A single aspartate, set on a loop, is the only acidic residue in this site on a DUF1330 domain-containing protein from Enterobacteriaceae. Nearby helices and strands present many nonpolar side chains to an 85-residue helical minibinder. All structures and effects below are computed predictions and may not reflect real binding.

Target sequence: MLHDKSAYLVGNFTITNPLLMKEYLAQAGPLVQTFGGKMVLSTDALKPLEGSAQAVFIIIQFPDMEKASSFYQSEEYAPVKQLRIEATTGGFLALTDDQSAHN

Starting binder: GPEEDRAALREYYAALNRLFAVIGGYVFNYGLGDTSSEPFKEPKVRYEAAEREYLAALGALSENFEEFKQEKARAHEEVRAAFLN

Co-folded model of the target and the binder:
């Protein structure tokens, strides 16, 4: 399955524009699925214990880092990405894998 | 007054971000706008609750803030249509 070398797109941000965010989700969802991605966590209920956090935290799982990177760098995503950037503020978006994962 | 305005802004942004957190995990995986299928029925209840909170908070802001009046006009048609039909 995806237990070896899965990649994760991790995001923490605050949504400020519902129209742009709606347009983003409509276009980004199918595209993420095309690259094998699946949203595995989406929450507005982070409880910061140390430090600070933005309103929404998400994790999208991809089959591997190549699929995740290809999604983010794809020509199809470039204009879609701009919708999210304009719809949100603060935080971060990052790609990672699990360095503790077994072969 | 000023404290009521700040409270309204806090409630608006809280409701907005909850709405999209509720939407993100489910509709991202099952398709935006397809809410008729069995896997979406229980999330639809959470969706409608979050949507009501968002629309109420937006309504409270639109009385005093011009930039939210245009969002209110669009929200009645586009948010519901996109996520529930």

The starting binder lays its first helix across the site, while its third helix meets the target around Pro18, Leu19 and Lys22. Each mutant is compared with the reference, the best design so far. Residues belong to the binder unless assigned to the target.

## Mutant 1

For the Ala14→Val and Gly31→Val mutant, binding probably deteriorates sharply. The original residues only graze target Asp44 and Gln33, and the mutant cannot be placed reliably. Valine may suit the loop at 31 poorly, but the contacts offer no explanation.

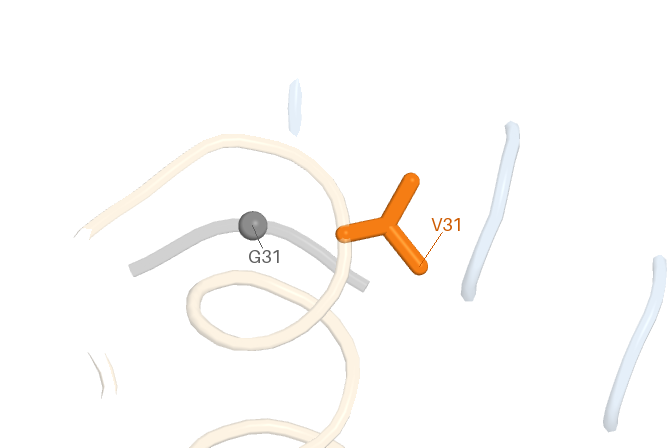
Gly31→Val is overlaid on the reference pose, old side chain gray and new orange, with no target residue (blue in these views) near enough to draw. Here and below, any dashes link polar atoms that lie close in one sampled model; the text counts only contacts that most of the models share.

## Mutant 2

Once Phe28→Tyr and Phe83→Ile are made, the binder is expected to grip far more loosely, with no dependable pose. In the reference, Phe28 nestles among target Leu25, Ala28, Gly29, Val32, Met39 and Ile60, and Phe83 rests on target Lys22. Burying a hydroxyl in that nonpolar pocket could be costly.

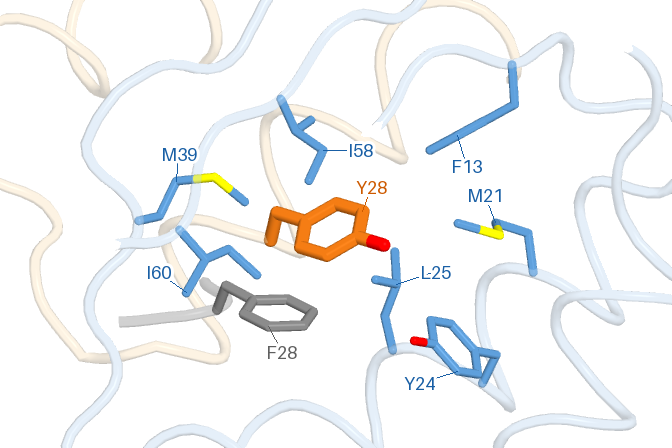
Phe28→Tyr is shown with target Leu25, Met39 and Ile60.

## Mutant 3

The binder bearing Phe28→Leu and Tyr30→Arg is predicted to engage much less tightly, and its position is uncertain. Leucine is nonpolar but may underfill the pocket. Tyr30 only brushes target Gln33, although its replacement could also contribute.

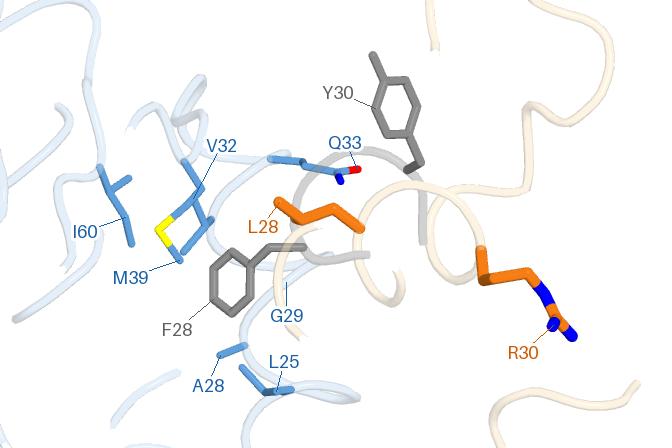
Phe28→Leu and Tyr30→Arg are overlaid on the reference pose near target Leu25, Gln33 and Met39.

## Mutant 4

With Tyr12→Asp and Asn17→Trp, predicted binding falls steeply and no clear pose emerges. Tyr12 is peripheral, whereas Asn17 hydrogen-bonds to the backbone of target Ile15 and fits against target Ala55 and Val56. Tryptophan may be too bulky to reproduce this arrangement.

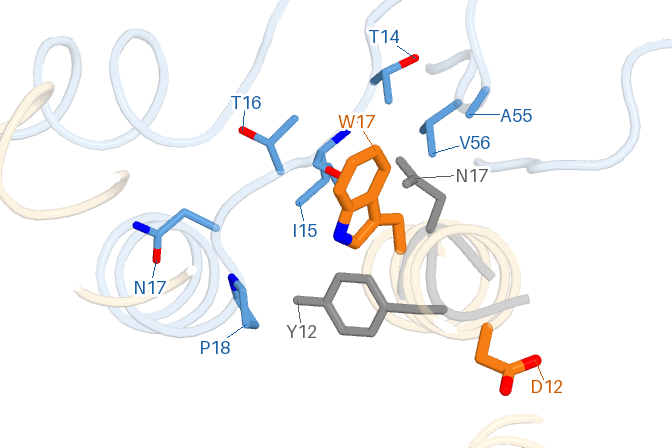
Asn17→Trp and Tyr12→Asp are overlaid on the reference pose near target Ile15, Pro18 and Val56.

## Mutant 5

After Ala14→Arg, Asn17→Tyr and Arg74→Leu, the expected grip is far looser, again without a trustworthy pose. Another aromatic ring replaces the compact amide at 17, plausibly disrupting its hydrogen bond. Added bulk near target Asp44 and removal of the arginine touching target Leu19 may also matter.

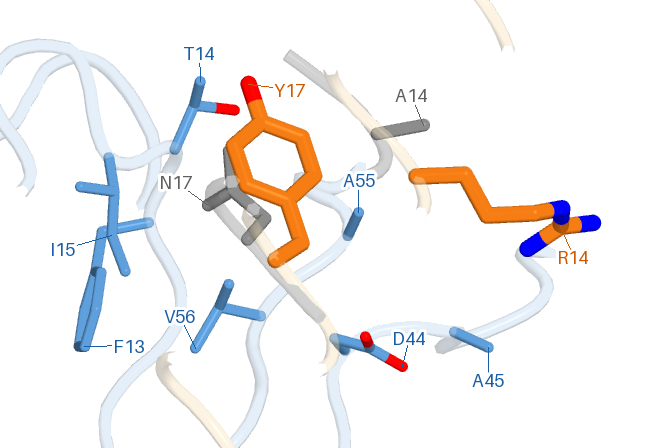
Asn17→Tyr and Ala14→Arg are shown with target Ile15, Asp44 and Val56.

## Mutant 6

The binder carrying Gly25→Tyr, Ala75→Asp and Ala82→Leu is predicted to engage much more tightly. Tyr25 lies against target Ser42, which glycine scarcely reached. Asp75 gains contact with target Leu19, and Leu82 extends from target Lys22 to Ala26.

Glu78 and Val79 also gain contacts, while Glu71 and Arg74 lose theirs and Ala21 leaves target Asp44. Larger side chains probably fill gaps along both helices, though none can be credited alone. This mutant becomes the reference.

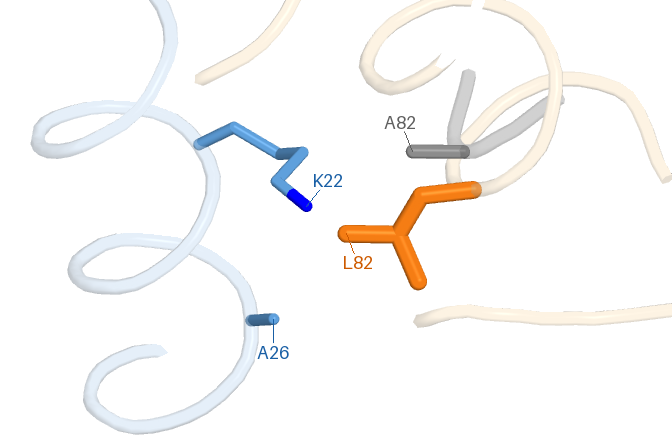
Ala82→Leu is shown with target Lys22 and Ala26.

## Mutant 7

For Ala21→Pro, Asp75→Glu and Glu78→Val, binding probably persists about unchanged. Pro21 keeps the backbone hydrogen bond to target Ser42 and adds contact with target Val56, while Glu75 stays on target Leu19. Val78 touches target Lys22 without the former salt bridge, and Arg18 loses its bridge to target Asp44. New packing may offset these losses, but the changes are not retained.

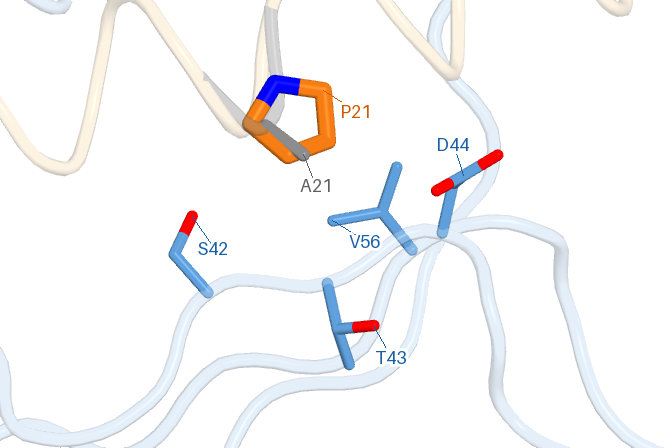
Ala21→Pro is shown with target Ser42, Thr43, Asp44 and Val56.

## Mutant 8

Once Tyr12→Ala, Asn17→Met and Glu78→Ala are made, the modelled grip loosens greatly. Met17 keeps the neighbors of asparagine and adds target Thr14, but cannot hydrogen-bond to the target Ile15 backbone. Ala12 makes no stable contact, Ala78 gives up target Leu19 and the salt bridge, and Leu16 leaves target Ile15 and Thr16. Packing at 17 may be a poor substitute for the hydrogen bond.

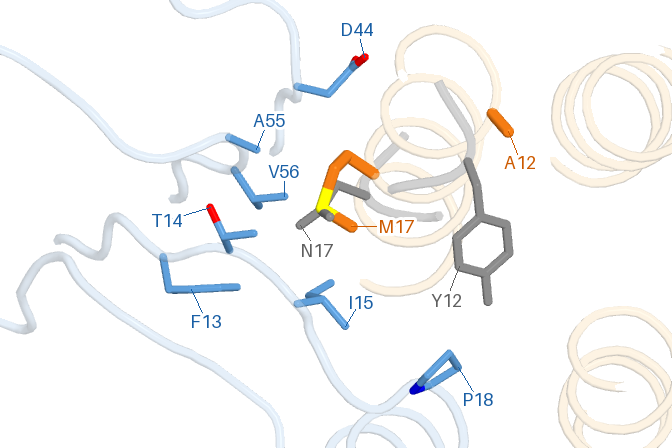
Asn17→Met and Tyr12→Ala are shown with target Thr14, Ile15 and Pro18.

## Mutant 9

The binder bearing Gly24→Ala and Lys72→Met is predicted to engage about as tightly as the reference. Glancing contacts become firmer, with Ala24 on target Leu25 and Met72 on target Pro18. These nonpolar additions apparently contribute little and are not kept.

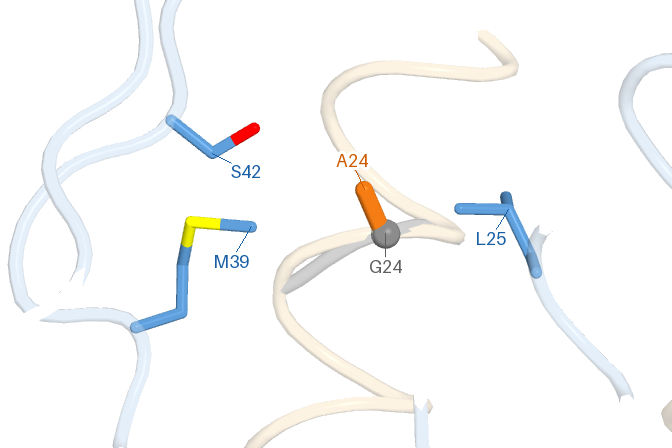
Gly24→Ala is shown with target Leu25, Met39 and Ser42.

## Mutant 10

For Arg18→Gln, Tyr54→Phe and Lys72→Val, binding probably deteriorates. Neutral Gln18 still touches target Asp44 but forms no salt bridge, and positions 54 and 72 lose their faint contact with target Pro18. The missing charge may contribute, although mutant 7 loses this bridge without a net predicted penalty.

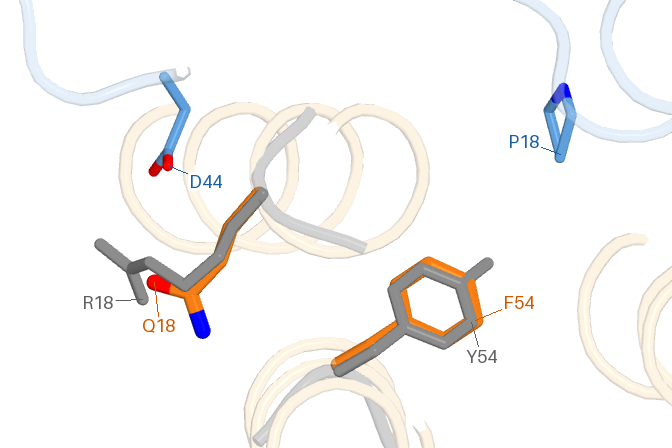
Arg18→Gln and Tyr54→Phe are shown with target Asp44 and Pro18.

## Mutant 11

With Ile23→Pro, Leu32→Trp and Asp75→Gln, the binder is expected to hold far more loosely, and its placement is unresolved. The original residues touch target Leu25, Ala26 and Leu19, respectively. Proline may distort the first helix, although mutant 7 accommodates one at 21.

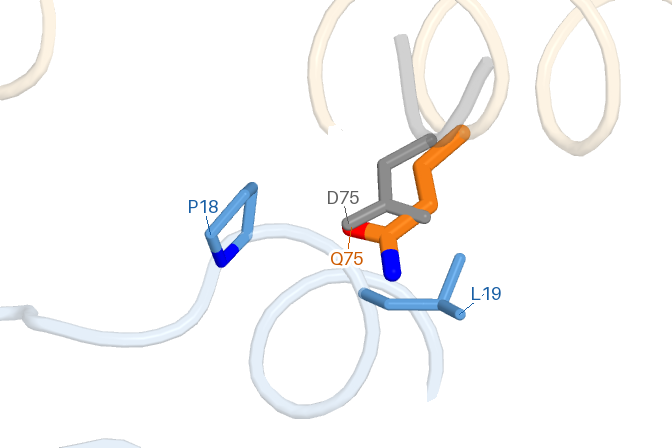
Asp75→Gln is overlaid on the reference pose near target Pro18 and Leu19.

## Mutant 12

The Leu16→Tyr, Asn29→Asp and Leu82→Asp mutant is predicted to engage much less tightly, with no reliable pose. Tyrosine may crowd target Ile15, Thr16 and Pro18, where leucine fits. Asp29 lacks the amide donor that may serve the hydrogen bond to the target Met39 backbone, and Asp82 puts charge on a packing surface.

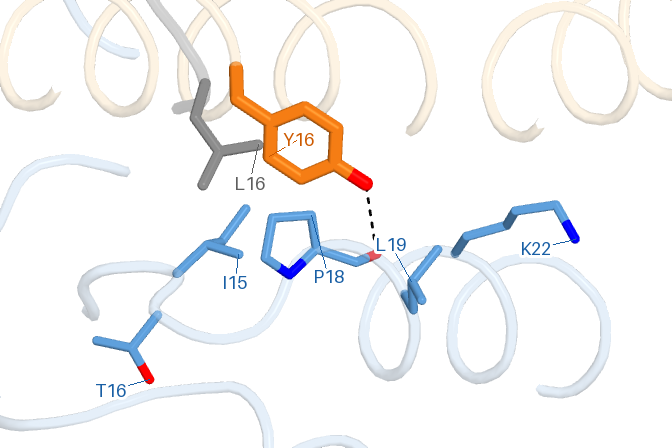
Leu16→Tyr is shown with target Ile15, Thr16 and Pro18.

## Mutant 13

For Val27→Ile, Phe28→Gln and Val79→Ile, binding probably deteriorates severely, and the model settles on no pose. Val27 forms a backbone hydrogen bond to target Gln33, and Val79 touches target Pro18 and Lys22. Both substitutions are conservative, so polar glutamine in the Phe28 pocket is the likelier cause.

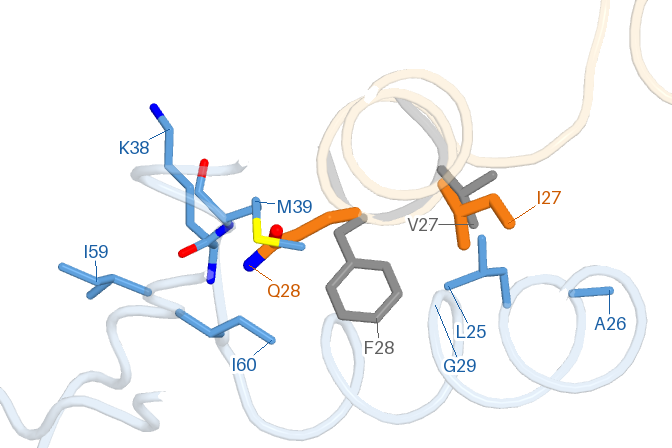
Phe28→Gln and Val27→Ile are overlaid on the reference pose near target Leu25, Met39 and Ile60.

## Mutant 14

Once Phe28→Met and Asn29→Trp are made, the predicted grip is far looser and the pose shifts. Met28 keeps only target Leu25 from the original pocket and instead meets target Phe13, Val56 and Ile58. Trp29 touches target Met39 without the hydrogen bond. A flexible chain may anchor the helix less well than a phenyl ring.

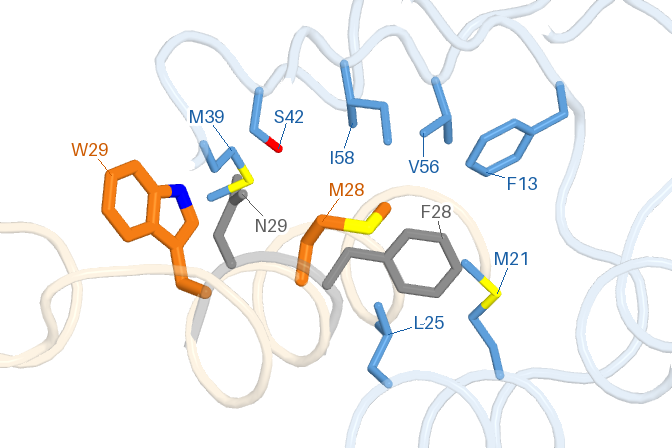
Phe28→Met and Asn29→Trp are shown with the old binder overlaid on the new pose, near target Phe13, Leu25 and Met39.

## Mutant 15

The binder bearing Phe20→Tyr, Ile23→Ala and Tyr54→Phe is predicted to engage less tightly. Tyr20 gains a hydrogen bond to the target Pro18 backbone but loses target Lys22 and Leu25. Ala23 hardly reaches that leucine, Phe54 leaves target Pro18, and Leu16 leaves target Thr16. The lost packing seems to outweigh the new bond.

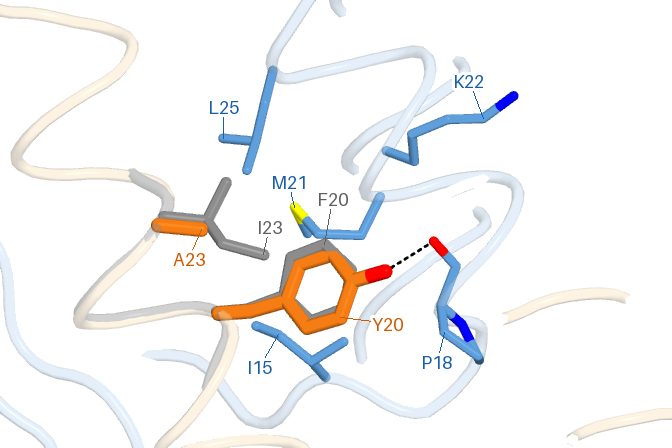
Phe20→Tyr and Ile23→Ala are shown with target Pro18, Met21 and Leu25.

## Mutant 16

For Ala21→Val and Pro43→Tyr, binding probably improves. Val21 preserves the backbone hydrogen bond to target Ser42 and broadens its packing from target Thr43 to include Ser42, Asp44 and Val56, while Leu32 leaves target Ala26. The branched side chain plausibly fills spare room. Position 43 has no stable target contact before or after, though an indirect effect remains possible. This mutant becomes the reference.

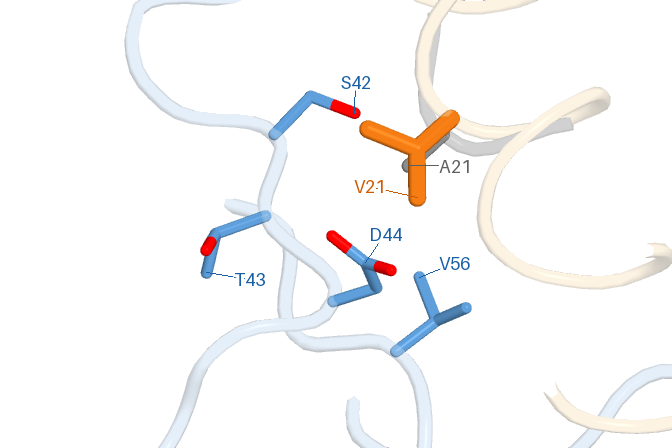
Ala21→Val is shown with target Ser42, Thr43, Asp44 and Val56.

## Mutant 17

After Asn29→Trp, Val79→Ile and Leu82→Glu, the expected grip is looser. Trp29 lies against target Lys38 and Met39 but lacks the hydrogen bond of asparagine, and the Phe28 backbone switches its bond from target Gln33 to Met39. Ile79 keeps its partners, and Glu82 touches target Lys22 and Ala26 without forming a salt bridge. The altered bonding around 29 may explain the decline.

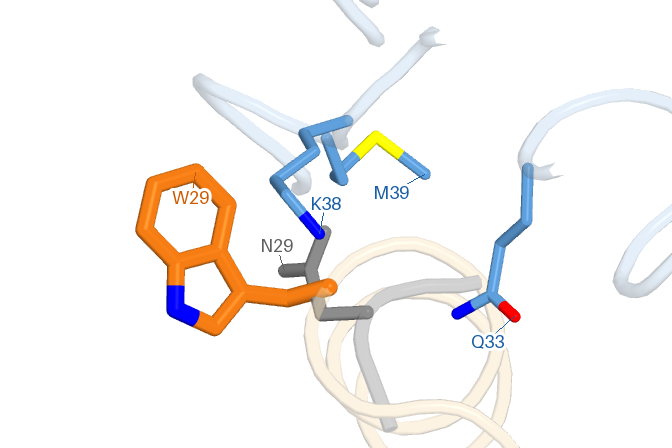
Asn29→Trp is shown with target Gln33, Lys38 and Met39.

## Mutant 18

The binder carrying Arg18→Tyr and Lys72→Pro is predicted to engage much less tightly. Tyr18 touches target Asp44 without pairing with its charge, and Pro72 loses contact with target Pro18. Proline may also disturb the third helix, so the cost cannot be assigned to the salt bridge alone.

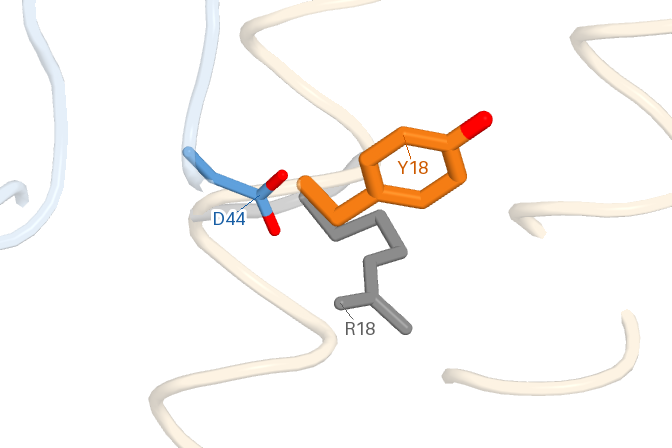
Arg18→Tyr is shown with target Asp44.

## Mutant 19

For Gly24→Ala and Val45→Ala, binding probably stays about the same. Ala24 settles against target Leu25 and Met39, while position 45 remains out of steady contact. As in mutant 9, the extra methyl group brings no evident benefit, and the reference stands.

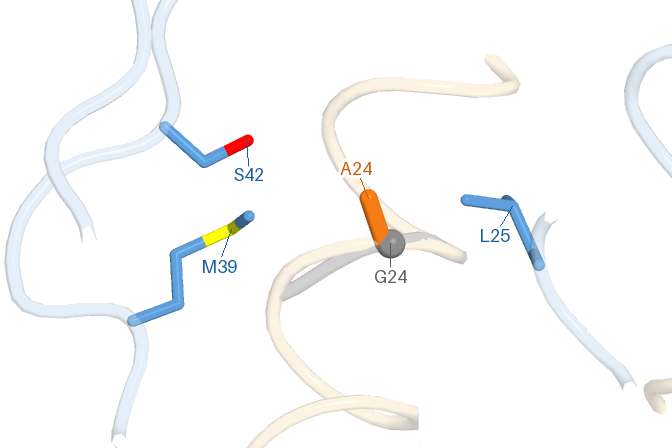
Gly24→Ala is shown with target Leu25, Met39 and Ser42.

## What the predictions favor

The best design is mutant 16, which carries Ala21→Val, Gly25→Tyr, Pro43→Tyr, Ala75→Asp and Ala82→Leu. Its interface is modelled with confidence, and its predicted binding is far stronger than that of the starting binder.

Final binder: GPEEDRAALREYYAALNRLFVVIGYYVFNYGLGDTSSEPFKEYKVRYEAAEREYLAALGALSENFEEFKQEKARDHEEVRALFLN

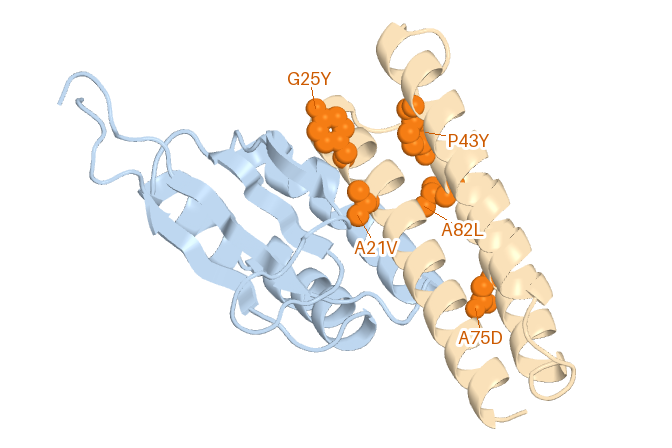
The final complex shows the target in pale blue and the binder in pale orange, with changed side chains as orange spheres.

Because every mutant combines changes, these preferences are inferences. The predictions favor a first helix anchored by phenylalanine at 28, in the pocket around target Leu25, Met39 and Ile60, with Leu16, Phe20 and Ile23 covering the nonpolar surface from target Ile15 to Leu25. Compact amides at 17 and 29 hydrogen-bond to the target backbone, and arginine at 18 suits target Asp44. Valine at 21 and tyrosine at 25 appear to fill space around target Ser42. On the third helix, Asp75, Glu78, Val79, Leu82 and Phe83 cover target Pro18, Leu19 and Lys22.

The predictions argue against replacing Phe28, even with tyrosine or another nonpolar residue, and against trading either asparagine for bulk. Thinning the packing on target Leu25, placing an acid at 82, and introducing proline at 23 or 72 also accompany weaker predicted binding.